User: The target is a bacterial DUF1257 domain-containing protein: MSHFTSIKTQIVEKEYLKQALSDLGHAYQEGNVQIRGYQGIQTPVAIKIPTKNSGYEIGFRQLDNAYEIVADWWGIRDIKQDQFLQQVSQLYAYHAAKAKLEEQGFSLASEETQEGDRLHLVLRRVV

The starting binder is a nanobody: EVQLVESGGGVVQPGGSLRLSCAASGFTFSDYVMSWVRQAPGKGPEWVSSISKSGTIPLYADSVKGRFTISRDNSKNTLYLQMNSLRPEDTALYYCARDSGGFNQGNFDVSSQGTLVTVSS

This is the structural model for those sequences.
């Protein structure tokens, strides 16, 4: 019996998801790939992220135009589910917001969050 | 060659503050998650803090949350650690490290030599 669980997200745009994963330094493989879990059971995903426990990976797959996170968290010891979701969601929003503001002729001055899940953006008009 | 050179250590009283810097060269700094690690006398290495490539997401050990702030300036290839409300148990050799793995995975492939921070009355 599979131990995979799924977490729905509001992540729609693959490019910003990939930018978020890269920003966190996570290697990933995209395409028609599969993640592994308990007893080597596999399930298909669009993006696969390795973990330190060989044979347990984290995946993103699309459901109804949004991504869900799929993993057998029982076997994943180096990455905590709630932290991972928060980190990816925050960086996805950051990269999506940055791209939108740049489209409107602003440049984003660097401003890091200092309170975890809040994002502080400093704007500068492009001349 | 890849180099990390830290500075800013010293002796402070309990409750004091120090700011550590780590200058990077020989690699594309913004391509890496960066971390601070410390080693107290007679103990093994202890991870202190990490920061994402963009500098947007910090992560801290429980022992330093609320007191230490990690940051980076990718235009200057420099990593920082602001240490406030220092305690005697923060006394350690502090060094910066380049993370070759994902966030929270702790795969350090390059480190600096370290700078001594001593917190004493």
């Amino acid at each position: 019996m599979s131990h995979f669980t799924s977490i729905k997200t509001q992540i729609v745009e693959k490019e910003y998801l990939k930018q978020a994963l890269s920003d966190l330094g996570h290697a990933y493989q995209e395409g028609n790939v599969q993640i592994r879990g308990y007893q080597g059971i596999q399930t298909p995903v669009a993006i696969k992220i390795p973990t330190k426990n060989s044979g347990y990976e984290i995946g993103f797959r699309q459901l109804d135009n949004a991504y869900e996170i799929v993993a057998d968290w029982w076997g994943i010891r180096d990455i905590k589910q709630d932290q991972f979701l928060q980190q990816v969601s925050q960086l996805y929003a950051y990269h999506a917001a940055k791209a939108k503001l740049e489209e409107q002729g602003f440049s984003l001055a660097s401003e890091e969050t200092q309170e975890g899940d809040r994002l502080h953006l400093v704007l500068r008009r492009v001349v | 060659e890849v180099q990390l050179v830290e500075s800013g250590g010293g002796v402070v009283q309990p409750g004091g503050s120090l700011r550590l810097s780590c200058a990077a060269s020989g690699f594309t700094f913004s391509d890496y998650v960066m971390s601070w690690v410390r080693q107290a006398p007679g103990k093994g290495p202890e991870w202190v803090s990490s920061i994402s490539k963009s500098g947007t997401i910090p992560l801290y050990a429980d022992s330093v949350k609320g007191r230490f702030t990690i940051s980076r300036d990718n235009s200057k290839n420099t990593l920082y650690l602001q240490m406030n409300s220092l305690r005697p148990e923060d006394t350690a050799l502090y060094y910066c490290a380049r993370d070759s793995g994902g966030f929270n995975q702790g795969n350090f492939d390059v480190s600096s030599q370290g700078t001594l921070v001593t917190v004493s009355s």

Where do they meet?

Model: Numbering each chain sequentially, without an antibody scheme, the binder's CDR2 loop hydrogen-bonds to target Asp23 through Ser52, Lys53 and Ser54, while its Thr56 and Ile57 lie against the target helix bearing Gln90, Leu91 and Tyr94. In CDR3, Phe103, Asn104 and Gln105 reach target Leu24, Lys52, Asp78, Gln83 and Gln87. All structures and outcomes here are computed, not measured.

User: Does Gly106 to Trp disrupt the binder's association with the target?

Model: Yes, predicted association is severely disrupted. Glycine only grazes target Lys52, and the tryptophan variant cannot be placed reliably, so contacts don't explain the loss.

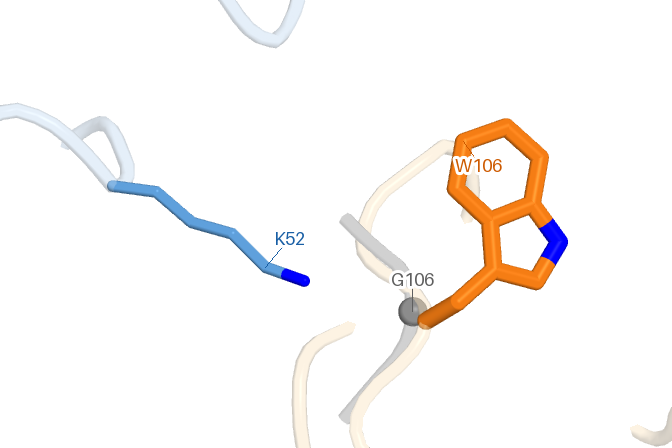
Gly106 to Trp near target Lys52, with the old side chain gray, the new one orange and target residues blue. Here and below, any dashes link polar atoms that lie close in one sampled model; only those that persist from model to model count as bonds in the text.

User: Does the Gly55 to Ser variant bind less well than the running best, still the starting design?

Model: Yes, it is predicted to bind less well. Gly55 has no consistent target partner, and serine leaves the docking uncertain. CDR2 may need glycine's backbone freedom here.

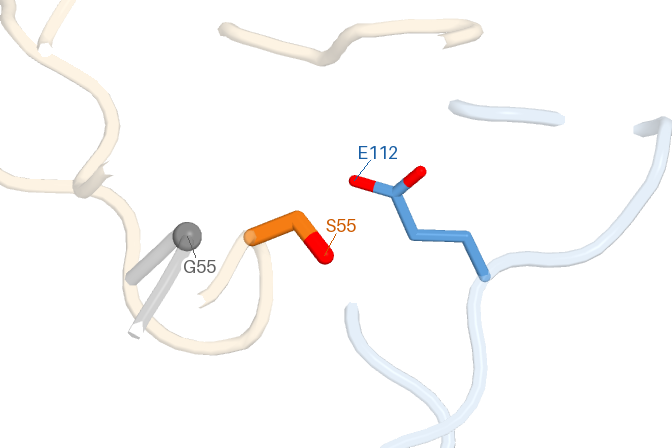
Gly55 to Ser, with target Glu112.

User: Give me a call on Lys53 to Asn: keep, cut, or indifferent?

Model: Cut; modelled binding worsens. Lysine rests against target Ser22 and Asp23 and hydrogen-bonds to both. The variant has no dependable placement, though asparagine may be too short to cover that surface.

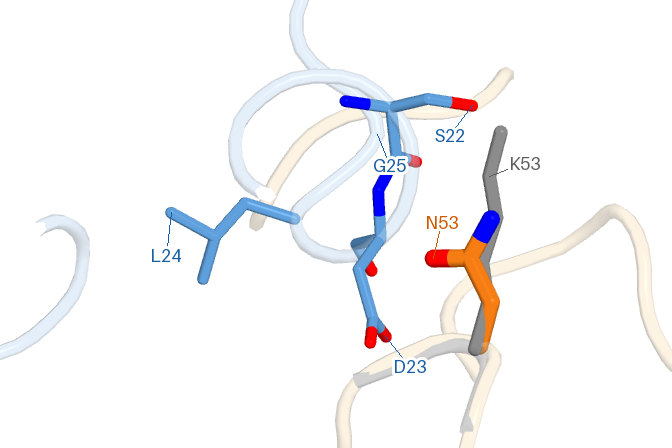
Lys53 to Asn overlaid on the earlier pose, with target Ser22 through Gly25.

User: Were the binder to carry Gly55 to Lys, how would it fare?

Model: It is expected to fare worse than the running best. Glycine has no stable contact to lose, yet lysine yields no convincing complex. Small and long replacements both suffer, suggesting a constraint on loop shape.

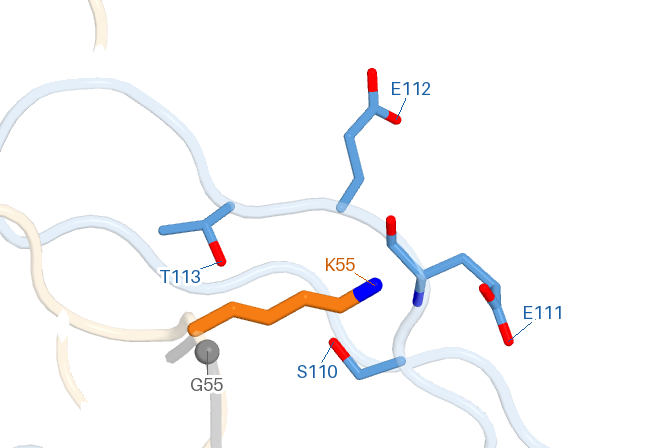
Gly55 to Lys, with target Ser110 through Thr113.

User: Does Phe103 to Glu give better affinity than the running best has?

Model: No, predicted affinity is far poorer. Phenylalanine nestles against target Leu24 and Gln87, with a backbone hydrogen bond to Leu24. With glutamate, no clear binding mode emerges; burying a charge against leucine is probably costly.

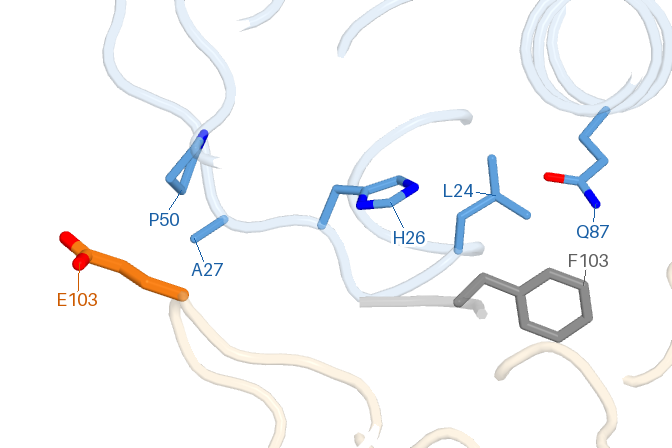
Phe103 to Glu overlaid on the earlier pose, with target Leu24, His26 and Gln87.

User: Does Ile57 to Leu disrupt association?

Model: No, predicted association is strongly promoted, and this becomes the running best. Isoleucine touches target Gln90 and Leu91, whereas leucine touches Gln87 and Leu91. The two are equal in size, so branching farther from the backbone probably fits this helix better, even though binder Thr56 loses contact with Leu91.

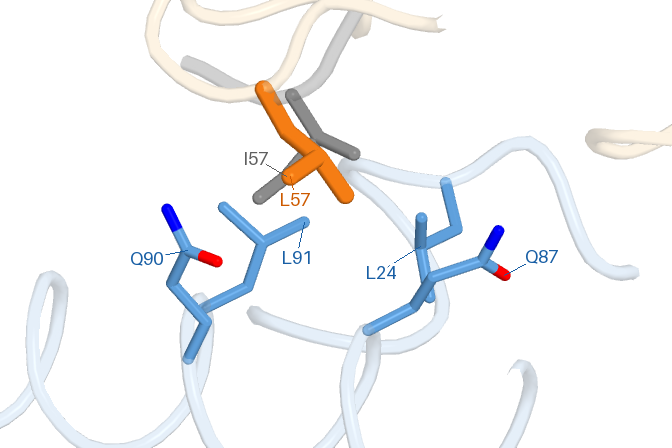
Ile57 to Leu, with target Gln87, Gln90 and Leu91.

User: Does the Thr56 to Ile variant bind less well than that running best?

Model: No, it is predicted to bind better, and Ile56 is carried forward with Leu57. Threonine now touches only target Tyr94; isoleucine adds Leu91, Ser110 and Leu119. Exchanging a hydroxyl for more hydrocarbon plausibly suits this largely nonpolar patch.

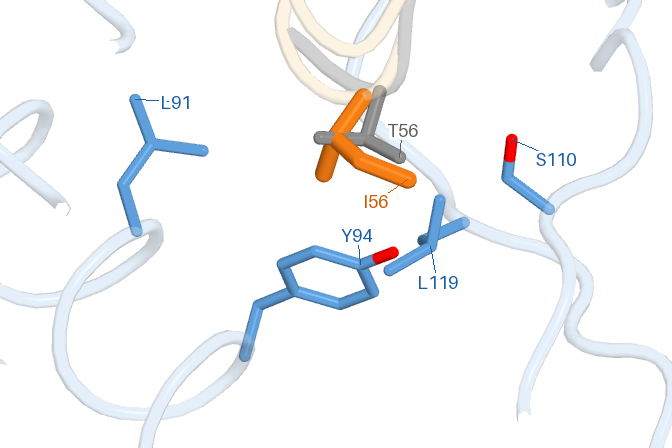
Thr56 to Ile, the old binder overlaid on the new pose, with target Leu91, Tyr94, Ser110 and Leu119.

User: Your call on Lys53 to Asp: keep, cut, or indifferent?

Model: Cut; computed binding worsens sharply. The contacts with target Ser22 and Asp23 vanish, and the binder docks differently, its aspartate hydrogen-bonding to target Gln10. Repulsion from Asp23 may compound the loss of lysine's reach.

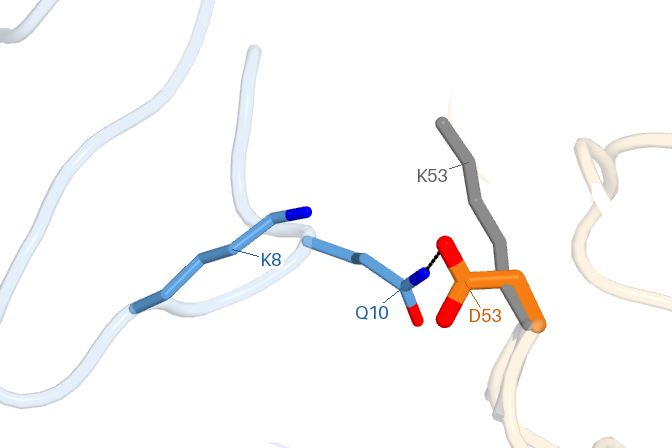
Lys53 to Asp, the old binder overlaid on the new pose, with target Lys8 and Gln10.

User: Were the binder to carry Val33 to Leu, how would it fare?

Model: It is predicted to be on par with the running best, so valine stays. This CDR1 valine skims target Asp23, Leu24 and Gly25. The longer leucine settles against Leu24, with no evident benefit.

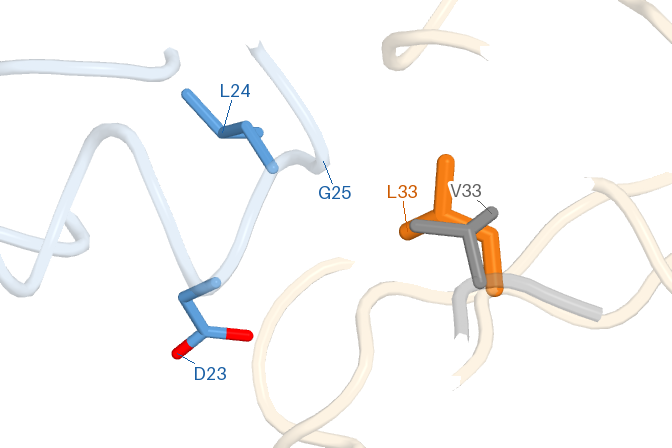
Val33 to Leu, with target Asp23, Leu24 and Gly25.

User: Does Ser54 to Met give better affinity?

Model: No, modelled affinity is far poorer. Serine hydrogen-bonds to target Asp23 through both hydroxyl and backbone. Methionine merely leans on target Asp23 and His95, the binder shifts, and its Ser52 loses a hydrogen bond to Asp23 too. That carboxylate seems to need a small donor beside it.

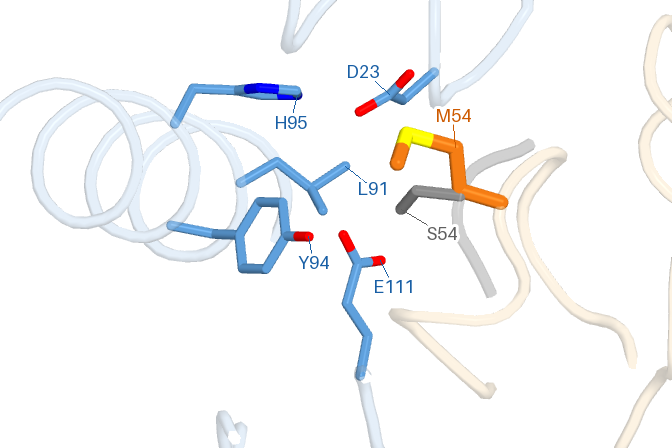
Ser54 to Met, with target Asp23 and His95.

User: Does Asn104 to Tyr disrupt association?

Model: Yes, predicted association weakens. In the running best, asparagine hydrogen-bonds to target Gln87. Tyrosine retains that bond and adds packing with target His26, Ile79 and Phe84, but binder Gln105 loses contact with Ile79. The ring may crowd its neighbor.

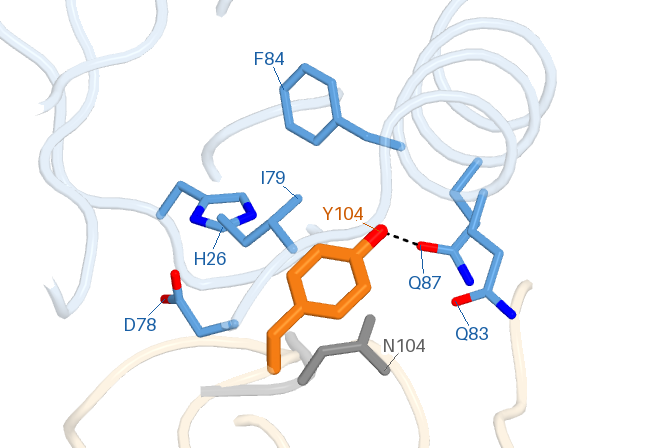
Asn104 to Tyr, with target His26, Ile79, Phe84 and Gln87.

User: With Ile56 and Leu57 in place, does the Gly106 to Trp variant bind less well than the running best?

Model: No, it is predicted to bind better, and becomes the running best. Where glycine only brushes target Lys52, tryptophan's backbone hydrogen-bonds to it. Binder Gln105 also gains a hydrogen bond to target His26 and packing against Asp78, suggesting a better-seated CDR3. The same mutation fares badly in the starting design, so its benefit may depend on CDR2 fitting well first.

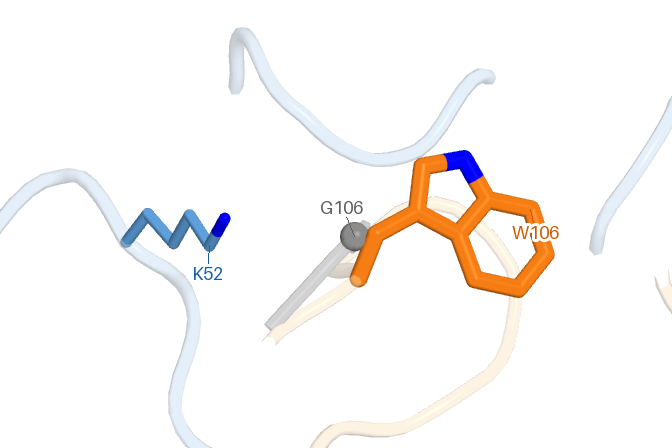
Gly106 to Trp, with target Lys52.

User: Give me a call on Leu57 to Trp: keep, cut, or indifferent?

Model: Cut; predicted binding worsens greatly. Tryptophan retains leucine's target partners, Gln87 and Leu91, and adds Gln86 and Gln90. However, binder Ile56 loses target Ser110, and binder Gln105 loses its packing against target His26. The bulky ring may unseat both loops.

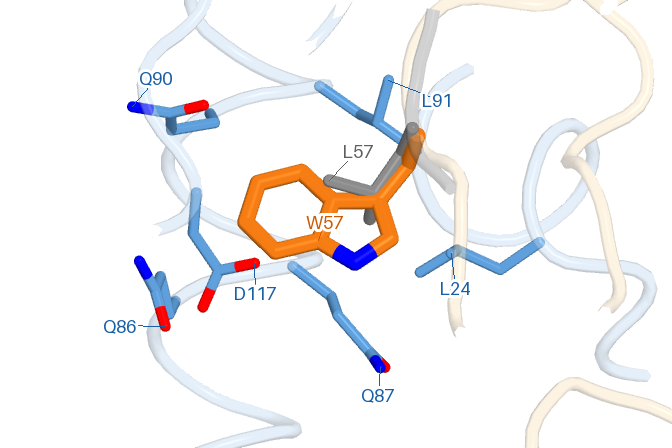
Leu57 to Trp, with target Gln86, Gln87, Gln90 and Leu91.

User: Were the binder to carry Ile56 to Val, how would it fare?

Model: It is expected to roughly match the running best, so isoleucine stays. Valine holds target Leu91, Tyr94 and Leu119 but loses Ser110, while binder Gly102 gains a backbone hydrogen bond with target Gly25. Covering the nonpolar residues appears to be what matters.

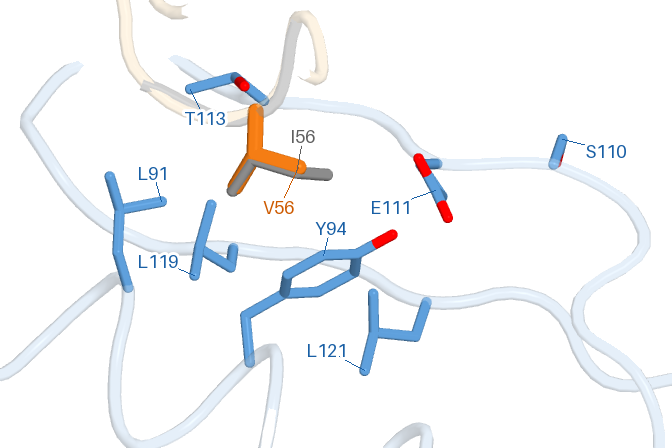
Ile56 to Val, with target Leu91, Tyr94, Ser110 and Leu119.

User: Does Lys53 to Asn give better affinity than the current running best has?

Model: No, computed affinity is far poorer. Asparagine preserves the hydrogen bonds to target Ser22 and Asp23 but loses lysine's packing against Ser22, and binder Ile56 parts from target Ser110. These changes look modest for such a drop; losing a positive charge near Asp23 may contribute.

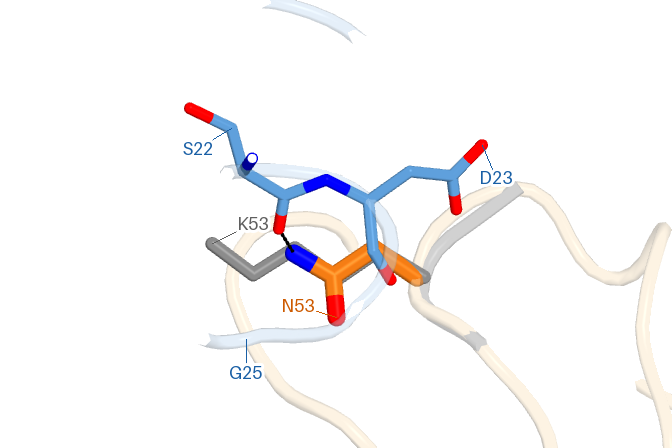
Lys53 to Asn, with target Ser22, Asp23 and Gly25.

User: Does Gln105 to Arg disrupt association?

Model: Yes, modelled association is weakened. Arginine retains glutamine's hydrogen bonds to target His26, Pro50 and Lys52 and lies along Lys52, but gives up Asp78 and Ile79. Binder Phe103 and Asn104 lose target Gln87, and binder Trp106 loses its bond to Lys52. The longer side chain seems to disturb CDR3, outweighing a new salt bridge from binder Arg19 and a hydrogen bond from binder Ser71, both to target Glu112.

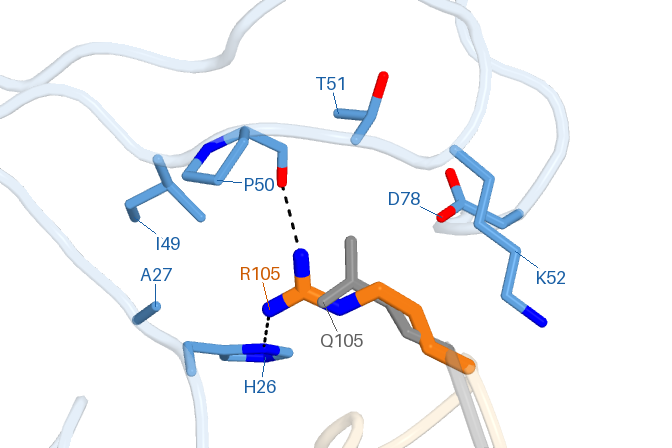
Gln105 to Arg, with target His26, Pro50, Lys52 and Asp78.

User: Does the Ser54 to Arg variant bind less well than the running best?

Model: Yes, it is predicted to bind far less well. Arginine touches target Asp23 and His95 and forms a salt bridge with Glu111, but approaches the target's positive Lys98. The binder shifts, and its positions 52, 53 and 54 all lose hydrogen bonds to Asp23. As with methionine, breaking that network is the likely cause.

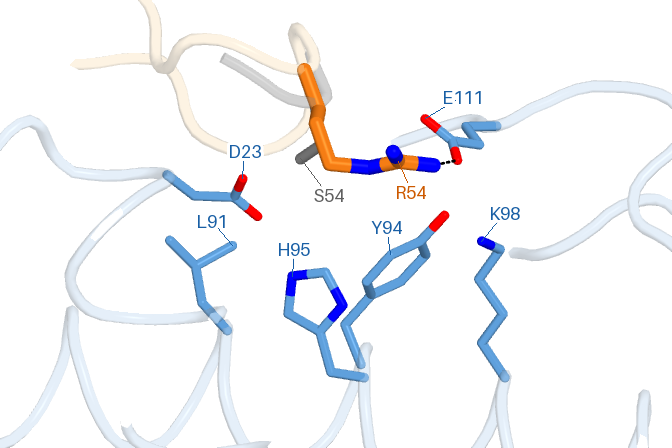
Ser54 to Arg, with target Asp23, His95, Lys98 and Glu111.

User: Your call on Ser52 to Trp: keep, cut, or indifferent?

Model: Cut; predicted binding falls steeply. Serine sits against target Asp23 and hydrogen-bonds to it, whereas the variant has no trustworthy placement. Tryptophan removes the hydroxyl and probably cannot fit.

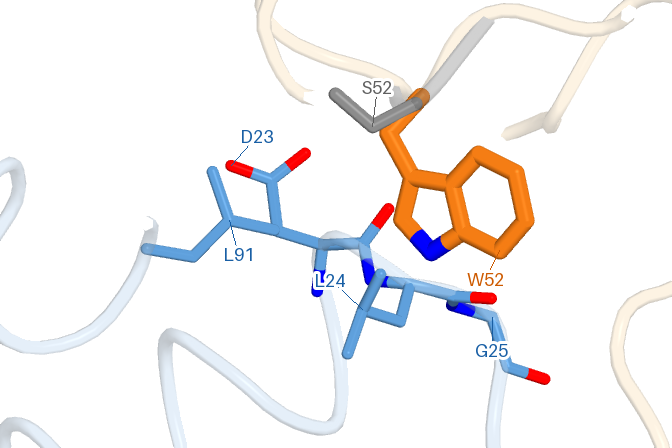
Ser52 to Trp overlaid on the earlier pose, with target Asp23, Leu24 and Leu91.

User: Which variant ranks highest overall?

Model: The one combining Ile57 to Leu, Thr56 to Ile and Gly106 to Trp. It is predicted to bind far better than the start, with a confidently modelled interface.

Its sequence is: EVQLVESGGGVVQPGGSLRLSCAASGFTFSDYVMSWVRQAPGKGPEWVSSISKSGILPLYADSVKGRFTISRDNSKNTLYLQMNSLRPEDTALYYCARDSGGFNQWNFDVSSQGTLVTVSS

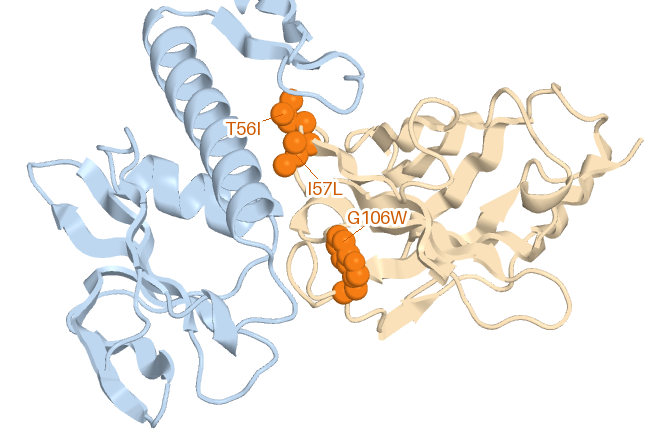
The final complex, target pale blue and binder pale orange, with side chains that differ from the start as orange spheres.

User: What does this target want from a binder?

Model: In CDR2, the predictions favor small hydrogen-bond donors, Ser52 and Ser54, and the long, positive Lys53 around target Asp23, followed by glycine at 55. They favor medium-sized aliphatic residues next: isoleucine or valine at 56 against target Leu91, Tyr94 and Leu119, and leucine at 57 against target Gln87 and Leu91.

In CDR3, they favor aromatic Phe103 on target Leu24, the Asn104 amide toward target Gln83 and Gln87, and the Gln105 amide between target His26 and Asp78. Trp106, bonding through its backbone to target Lys52, helps in the design carrying Ile56 and Leu57 but hurts in the starting one.

They disfavor bulk at binder positions 52, 54, 57 and 104, negative charge at 53 or 103, asparagine at 53, arginine at 105, and serine or lysine at 55. Larger side chains often add contacts here yet lower predicted binding when neighboring contacts are lost.